# Editing an antibody against PRTRC system protein C

The target is PRTRC system protein C from Gammaproteobacteria: MTTNTITLVRVFKMGAVRLADPAPGVPAEEAVKLYAAAYPHLANAALGEPQVIGEELHYPVVLPDVKTKG

The starting antibody Fv, with heavy (HC) and light (LC) chains each numbered sequentially: VH: EVQLVESGGGLVKPGGSLRLSCAASGFTFSDFDMHWVRQTPEKRLEWVATIWFDGDYTYFPDSVKGRFTISRDNAKNSLYLQMNSLRAEDTAVYYCARLVTGILVDESGIETVWGQGTTVTVSS VL: DIVMTQTPLSLSVTPGQPASISCKSSQRLSRLYRYPLLNWYLQKPGQSPQLLIYYASNRYSGVPDRFSGSGSGTDFTLKISRVEAEDVGVYYCMQSTQMPLTFGGGTKVEIK

Computed backbone of the complex, before any changes:
């Protein structure tokens, strides 16, 4: 008797940009914030409802209305 | 073919303004962050500005913050740099570029391109 | 700001000999990513910069295999196993681990 399992890879989606999961095993909202040094506006990011697409779990990045000026 | 073409450079006096343009072709412009990078007469490369793919977020180093504005028109495949209060140290060749940044899931985003550059000279 | 320091400032090489260029960052380029966000560029005379290596060690499409990149943490190296005449120009490293994006000061490579 064999059991098949599917492991979903987390992907953080910012529009058309698809960022790799920087820290598998870390809660998704904490993981995405590890990009904040390169993308400063992500320090305050939240995640929307994730969607399964193929073998990937896509988390849309949700940002507050206030834009970063630099 | 993937191409970026800058324009708008020239000679300007200190305190003046210039607007640089960059026309993109051969790729889906609205999918990518865009950057301006300048090369000084001493051949140093300096990052000048970044704009996110949809135009909502912009970033600048302290050296130009408050003087330069970056914008894009995705319908026209165009990137702009508005430079105000220009100083002699802003003299450089200005490149628009699509750079490899971040860890991308999709290798198609690795494709990179720089324009030919446009020269800005700030002199009395 | 992460300061990128390149050495040497210039290098004069006999054709067919190896060359090695160092790029050191003032702080670690994050270990949280699968790869360090460190790129190498070549600017040939009269041209705009062109990408050679991305993520410290990945050759860009069309780049000859005599170019290799290595390193992690703060220390990164670009090697050319056998320098050819077409390799002349200025080499730059760039980090994109954090804003502001910063470049090394450049290493001019020329043929003796």
């Amino acid at each position: 008797m064999t059991t098949n399992t599917i492991t979903l890879v987390r992907v953080f989606k910012m529009g058309a940009v698809r960022l790799a999961d920087p820290a598998p095993g870390v809660p998704a909202e904490e993981a995405v914030k590890l990009y904040a040094a390169a993308y400063p506006h992500l320090a305050n990011a939240a995640l929307g409802e994730p969607q399964v697409i193929g073998e990937e779990l896509h988390y849309p990045v949700v940002l507050p209305d206030v834009k970063t000026k630099g | 073919e993937v191409q970026l073409v800058e324009s708008g450079g020239g000679l300007v006096k200190p305190g003046g303004s210039l607007r640089l343009s960059c026309a993109a072709s051969g790729f889906t412009f609205s999918d990518f962050d865009m950057h301006w990078v300048r090369q000084t007469p001493e051949k140093r490369l300096e990052w000048v500005a970044t704009i996110w793919f949809d135009g909502d977020y912009t970033y600048f180093p302290d050296s130009v913050k408050g003087r330069f504005t970056i914008s894009r028109d995705n319908a026209k495949n165009s990137l702009y740099l508005q430079m105000n209060s220009l100083r002699a140290e802003d003299t450089a060749v200005y490149y628009c570029a699509r750079l490899v940044t971040g860890i991308l899931v999709d290798e198609s985003g690795i494709e990179t391109v720089w324009g030919q550059g446009t020269t800005v000279t700030v002199s009395s | 700001d992460i300061v990128m320091t390149q050495t040497p400032l210039s290098l004069s090489v006999t054709p067919g000999q190896p060359a090695s260029i160092s790029c050191k960052s003032s702080q670690r380029l994050s270990r949280l990513y699968r790869y360090p966000l460190l790129n190498w560029y070549l600017q040939k005379p009269g041209q705009s910069p062109q990408l050679l290596i991305y993520y410290a060690s990945n050759r860009y499409s069309g780049v000859p295999d005599r170019f290799s990149g290595s390193g992690s943490g703060t220390d990164f190296t670009l090697k050319i196993s056998r320098v050819e005449a077409e390799d002349v120009g200025v080499y730059y490293c760039m980090q994109s681990t954090q804003m502001p994006l910063t470049f090394g000061g450049g290493t001019k490579v020329e043929i003796k």

Every structure and effect described here comes from computational prediction, not from measurement.

1. What happens to binding when the antibody carries LC M99T? It is predicted to stay level, so the parent sequence, the best design so far, is unchanged. In CDR-L3, methionine and threonine both make a backbone hydrogen bond with target A37 and rest against target P40. Neither contact seems to need the longer side chain.

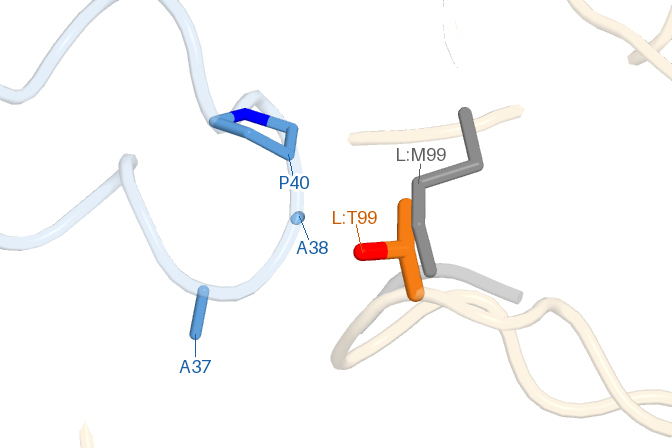
LC M99T beside target A37, A38 and P40, with the old side chain in gray, the new one in orange and target residues in blue. Here and below, any dashes link polar atoms that lie close in one sampled model; the description keeps to bonds found in a majority of the models.

2. How does LC T97I affect recognition of the target? Predicted recognition looks essentially the same, and the edit is not kept. This CDR-L3 threonine makes a backbone hydrogen bond with target A38, whereas isoleucine only grazes target A37 and A38. A new hydrogen bond from the backbone of HC G102 to target Y39 may offset the loss.

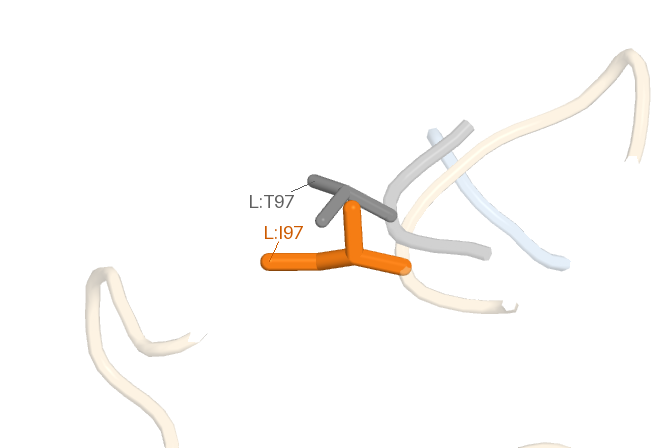
LC T97I, with no target residue near enough to be drawn.

3. Should we expect HC F53T, HC D56R, HC I103M and LC T97P to leave binding intact, or change it? They change predicted binding for the worse and are dropped. In the parent sequence, HC F53 lies against target M14 and G15, HC D56 forms a salt bridge with target K67, and HC I103 and LC T97 make backbone hydrogen bonds with target A20 and A38, respectively. The variant cannot be placed reliably on the target, so its contacts cannot tell us which edit is responsible.

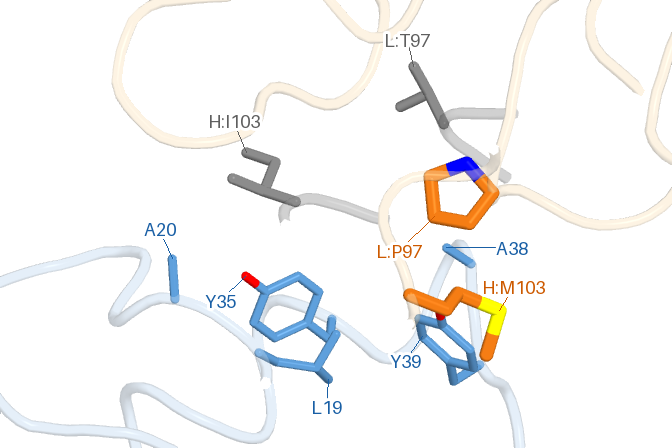
HC I103M and LC T97P laid onto the parent sequence's pose, near target L19, A20, Y35, A38 and Y39.

4. Would HC D31N with LC T97D compromise the antibody's hold? Yes, the predicted hold weakens, and the parent sequence stays. Before the edits, HC D31 in CDR-H1 touches target A16, and LC T97 bonds to the backbone of target A38. The pair removes one negative charge and adds another elsewhere, but the resulting pose is too uncertain to show whether either matters.

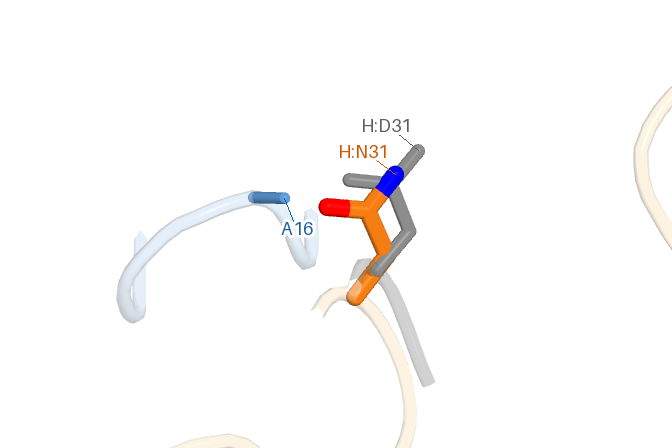
HC D31N beside target A16.

5. Is HC Y59T harmful or helpful? Harmful, the prediction suggests, so it is discarded. This CDR-H2 tyrosine sits against target P40 and H41 and hydrogen-bonds to the histidine. The variant has no dependable pose, but threonine plausibly lacks both the broad face to cover those rings and the reach to make the bond.

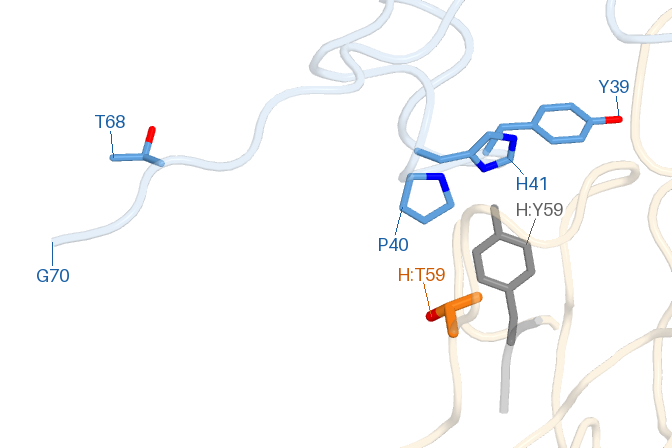
HC Y59T with nearby target residues, including Y39, P40 and H41.

6. What happens to binding with HC Y57W? It is expected to stay level, and the tyrosine is retained. Also in CDR-H2, HC Y57 contacts target H41 and L63, while tryptophan keeps only the histidine contact. A larger aromatic ring appears to be tolerated here without adding anything.

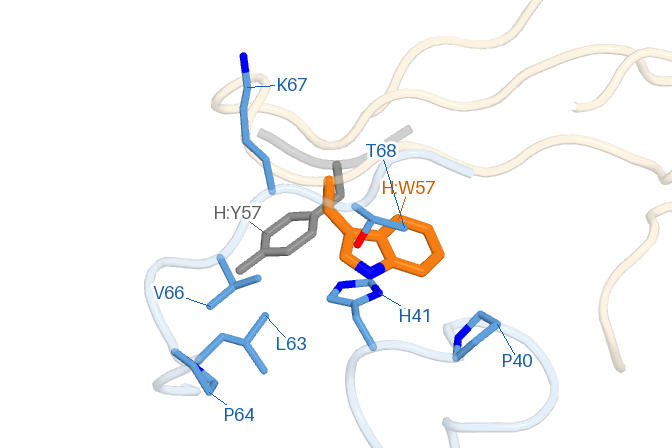
HC Y57W among target residues including P40, H41, L63 and V66.

7. What do HC Y59L and HC I103M do to recognition? Predicted recognition suffers, and neither edit is carried forward. No trustworthy pose emerges. Leucine cannot reproduce the tyrosine's ring or hydroxyl beside target P40 and H41, which would fit trial 5. However, HC I103 in CDR-H3, which touches target A20 and pairs with its backbone, changes too and may share the blame.

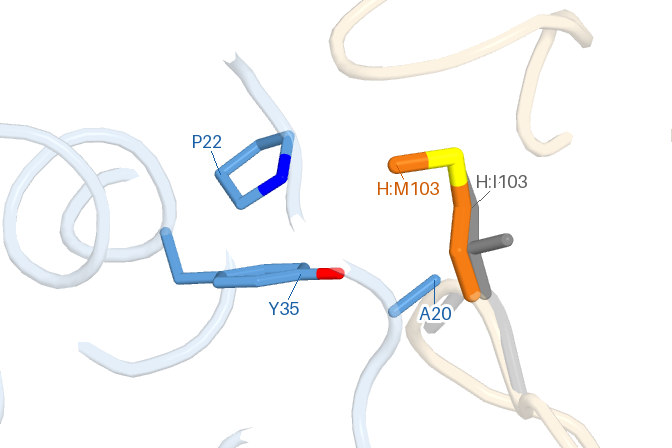
HC I103M near target A20, P22 and Y35.

8. Should we expect HC D56K to preserve binding or alter it? It leaves predicted binding intact, and the parent sequence stands. The CDR-H2 aspartate forms a salt bridge with target K67, while lysine merely brushes target V66. Since even reversing the charge makes little difference, that bridge probably contributes little, as is common when water competes for charged groups.

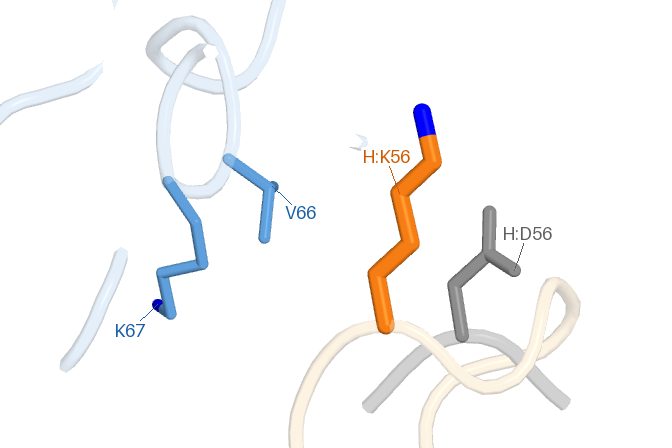
HC D56K beside target V66 and K67.

9. Would HC G102F with LC Q98N compromise the hold? Unlikely: the hold is predicted to tighten, and both edits enter the parent sequence. At HC 102 in CDR-H3, glycine hardly reaches target Y39, but phenylalanine nestles among target M14, L19, Y35 and Y39. In CDR-L3, the shorter asparagine trades glutamine's packing against target A37 for a light touch on target A37 and A38. Elsewhere, HC D33 gains a hydrogen bond to target Y39, HC Y59 meets the same residue and HC W52 reaches target L42, while HC D31 loses target A16 and LC M99 loses target P40. Burying a ring in a hydrophobic pocket is the likeliest explanation, although the two edits are not tested separately.

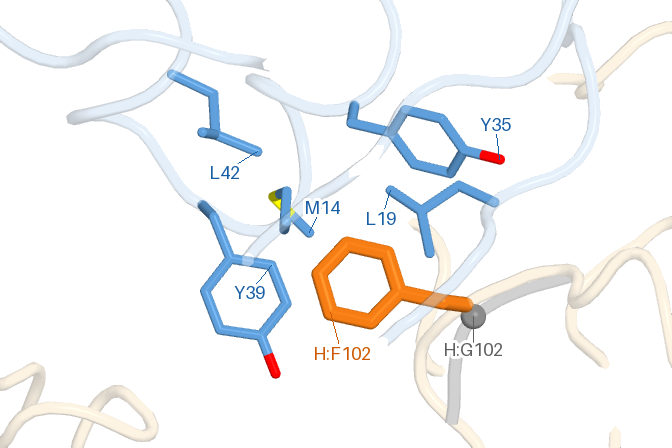
HC G102F among target M14, L19, Y35, Y39 and L42.

10. Is LC Y33L harmful or helpful? Helpful, with a large predicted gain, and it joins the parent sequence. The CDR-L1 tyrosine lies against target P22 and P24 and makes a backbone hydrogen bond with the former. Leucine instead settles against target L34, a natural match of two aliphatic side chains. Its neighbour LC R34 picks up target P24 and a hydrogen bond to the backbone of target D21, and HC F102 now reaches target L42, though LC M99 loses a contact with target Y39. The benefit may come from the whole loop seating differently as much as from the leucine itself.

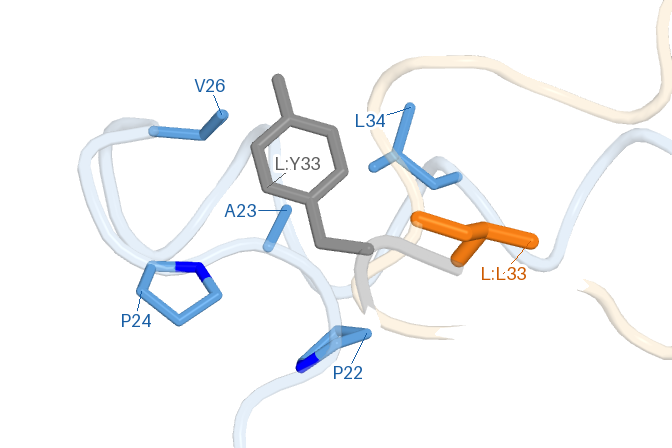
LC Y33L with target P22, A23, P24, V26 and L34.

11. What happens to binding when the antibody carries HC T101V? Predicted binding deteriorates sharply, and the edit is rejected. This CDR-H3 threonine both touches target Y39 and hydrogen-bonds to it. Valine keeps the touch but loses the bond, and HC D33 also stops packing against that tyrosine. Valine is nearly the same shape as threonine, with a methyl in place of the hydroxyl, so the comparison points to the hydroxyl as the important feature.

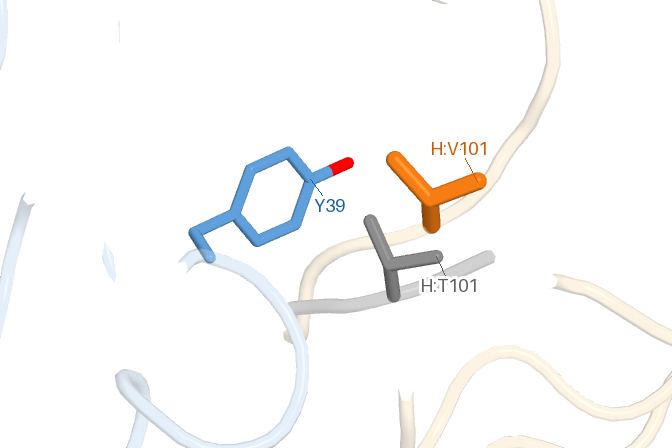
HC T101V beside target Y39.

12. How do HC V105Q, HC G109Q, LC L32G and LC M99G affect recognition? Predicted recognition improves, and all four pass into the parent sequence. In CDR-H3, HC Q105 keeps valine's contacts with target V11, R18 and A20, including the backbone bond to the arginine, and gives up target L19 while adding a hydrogen bond to target E56. HC Q109 bonds to the backbone of target A16 and R18, where glycine has no stable contact. The light chain sheds packing: LC G32 only skims target L34 and nearby residues, and LC G99 keeps just its backbone bond with target A37. Meanwhile HC D31, F32 and D106 gain contacts with target A16, V17 and R18, respectively, and hydrogen bonds from HC Y57 to target P64 and LC T97 to target A38 disappear. The new polar bonds along the target's strands may outweigh the losses, but no single edit can take the credit.

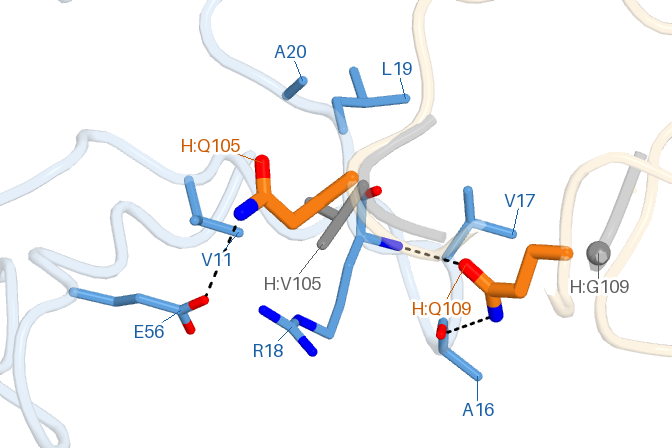
HC V105Q and HC G109Q with target V11, A16 through A20, and E56.

13. Should we expect HC Q105W and LC N98F to leave binding intact, or change it? They leave it about the same in the prediction and are not adopted. Tryptophan keeps the backbone bond with target R18 and adds packing against target L19 and E56, but loses the hydrogen bond to that glutamate. Phenylalanine makes fuller contact with target A37 than asparagine does, while HC D106 no longer packs against target R18. Gains and losses may simply cancel.

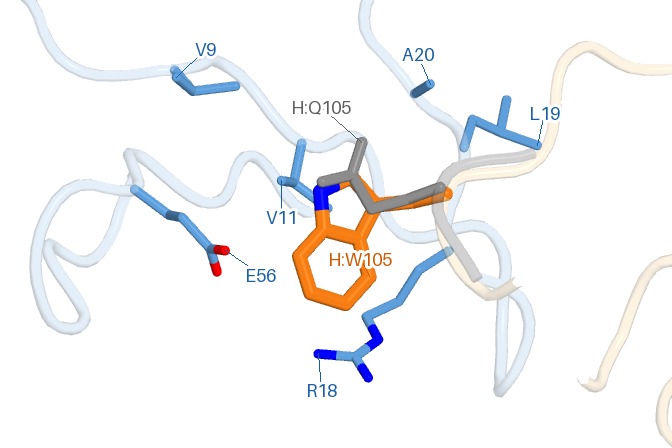
HC Q105W among target V9, V11, R18, L19, A20 and E56.

14. Would HC Q105R compromise the hold? Unlikely: the modelled hold stays much the same, so glutamine remains. Arginine preserves the packing and the backbone bond, and turns the hydrogen bond with target E56 into a salt bridge. It also brings a positive charge close to target R18, and that repulsion could cancel the added attraction.

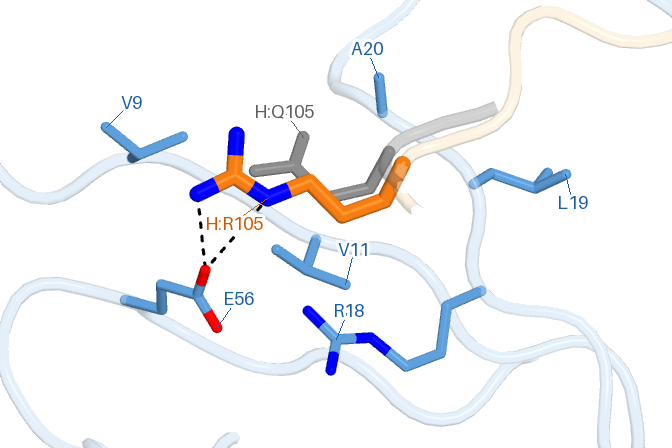
HC Q105R with target residues including V11, R18, A20 and E56.

15. Is the combination of HC T101W, HC D106Q, LC G32Y and LC R34Y harmful or helpful? Very harmful, according to the prediction, and it is set aside. The edits remove the hydroxyl that bonds to target Y39, the charge that pairs with target R18, and the arginine that engages target D21, P22 and P24. They also put a bulky ring in place of a CDR-L1 glycine. With no reliable pose the cause stays open, though trial 11 makes the loss of HC T101 a reasonable suspect.

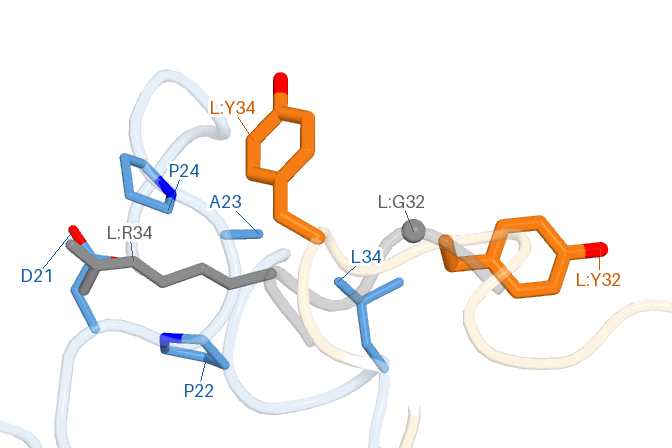
LC G32Y and LC R34Y laid onto the parent sequence's pose, near target D21 through P24 and L34.

16. What happens to binding with HC F53N, HC F102Y, HC L104F and HC D106S? It is predicted to deteriorate greatly, and the parent sequence is unchanged. HC N53 retains only a trace of the ring's contact with target M14 and G15, and HC S106 loses the salt bridge to target R18. HC Y102 stays in the pocket but no longer meets target L42, perhaps because its hydroxyl is hard to accommodate. HC D33 also lets go of target Y39, and HC D31 of target A16. Closer packing of HC F104 against target V17 and L19 evidently fails to compensate, but the individual effects cannot be separated.

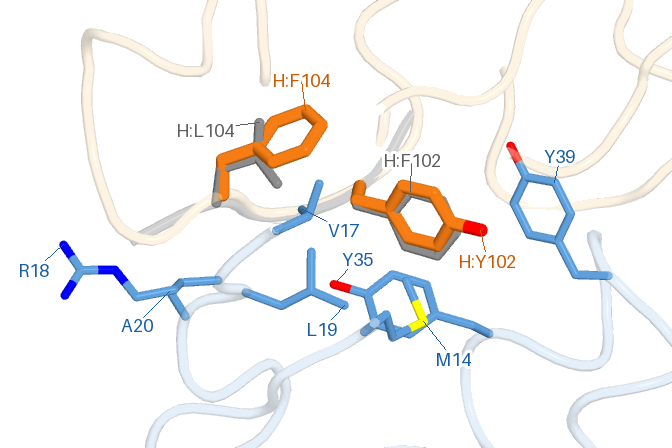
HC F102Y and HC L104F with target residues including M14, V17, L19, Y35 and Y39.

17. What does HC F102V do to recognition? Predicted recognition suffers badly, so phenylalanine stays. Valine still touches target L19, Y35 and Y39 but falls short of target M14 and L42. Around it, HC W52 loses target L42, HC Y59 loses its bond to the backbone of target H41, and HC T101 loses its packing against target Y39, although HC I103 gains contacts with target A20 and Y35. Being hydrophobic seems insufficient here: the side chain probably has to fill the pocket.

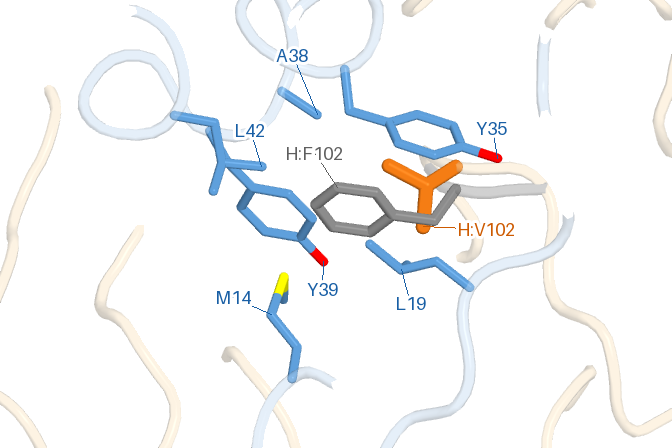
HC F102V among target M14, L19, Y35, A38, Y39 and L42.

The best design is the one from trial 12, predicted to bind far better than the start. It carries HC G102F, V105Q and G109Q, together with LC L32G, Y33L, Q98N and M99G.

Its sequence is: VH: EVQLVESGGGLVKPGGSLRLSCAASGFTFSDFDMHWVRQTPEKRLEWVATIWFDGDYTYFPDSVKGRFTISRDNAKNSLYLQMNSLRAEDTAVYYCARLVTFILQDESQIETVWGQGTTVTVSS VL: DIVMTQTPLSLSVTPGQPASISCKSSQRLSRGLRYPLLNWYLQKPGQSPQLLIYYASNRYSGVPDRFSGSGSGTDFTLKISRVEAEDVGVYYCMQSTNGPLTFGGGTKVEIK

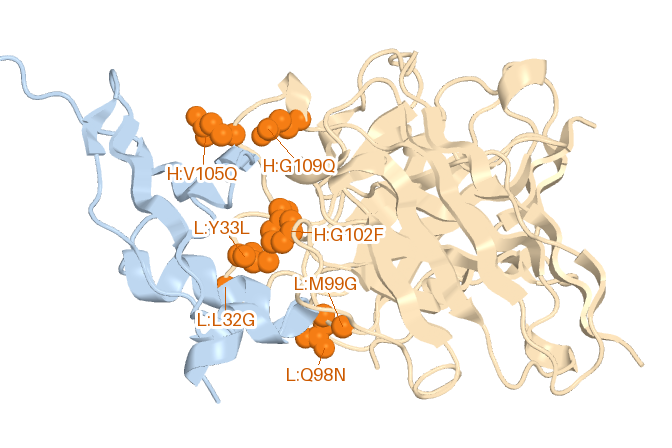
The whole final complex, with the target in pale blue, the antibody in pale orange and side chains that differ from the start as orange spheres.

So what does this target want from a binder? The predictions favor a phenylalanine at HC 102, filling the pocket lined by target M14, L19, Y35, Y39 and L42, with a threonine at HC 101 to hydrogen-bond to target Y39. They also favor tyrosine at HC 59, against target P40 and H41, and leucine over tyrosine at LC 33, against target L34.

Along target A16 through A20, the favored design combines backbone pairing from HC 103 and 105 with polar side chains: glutamine at HC 105 and 109 and aspartate at HC 106. Support for those side chains comes only from grouped edits, and HC 105 also accepts arginine or, alongside another edit, tryptophan. HC 56, HC 57, LC 97 and LC 99 each tolerate the single replacement tried.

The predictions argue against shrinking HC 102, removing the hydroxyl at HC 101 or replacing the ring at HC 59 with a smaller side chain. They offer no reward for extra bulk at HC 57, or for a salt bridge from HC 105 that also places a positive charge beside target R18.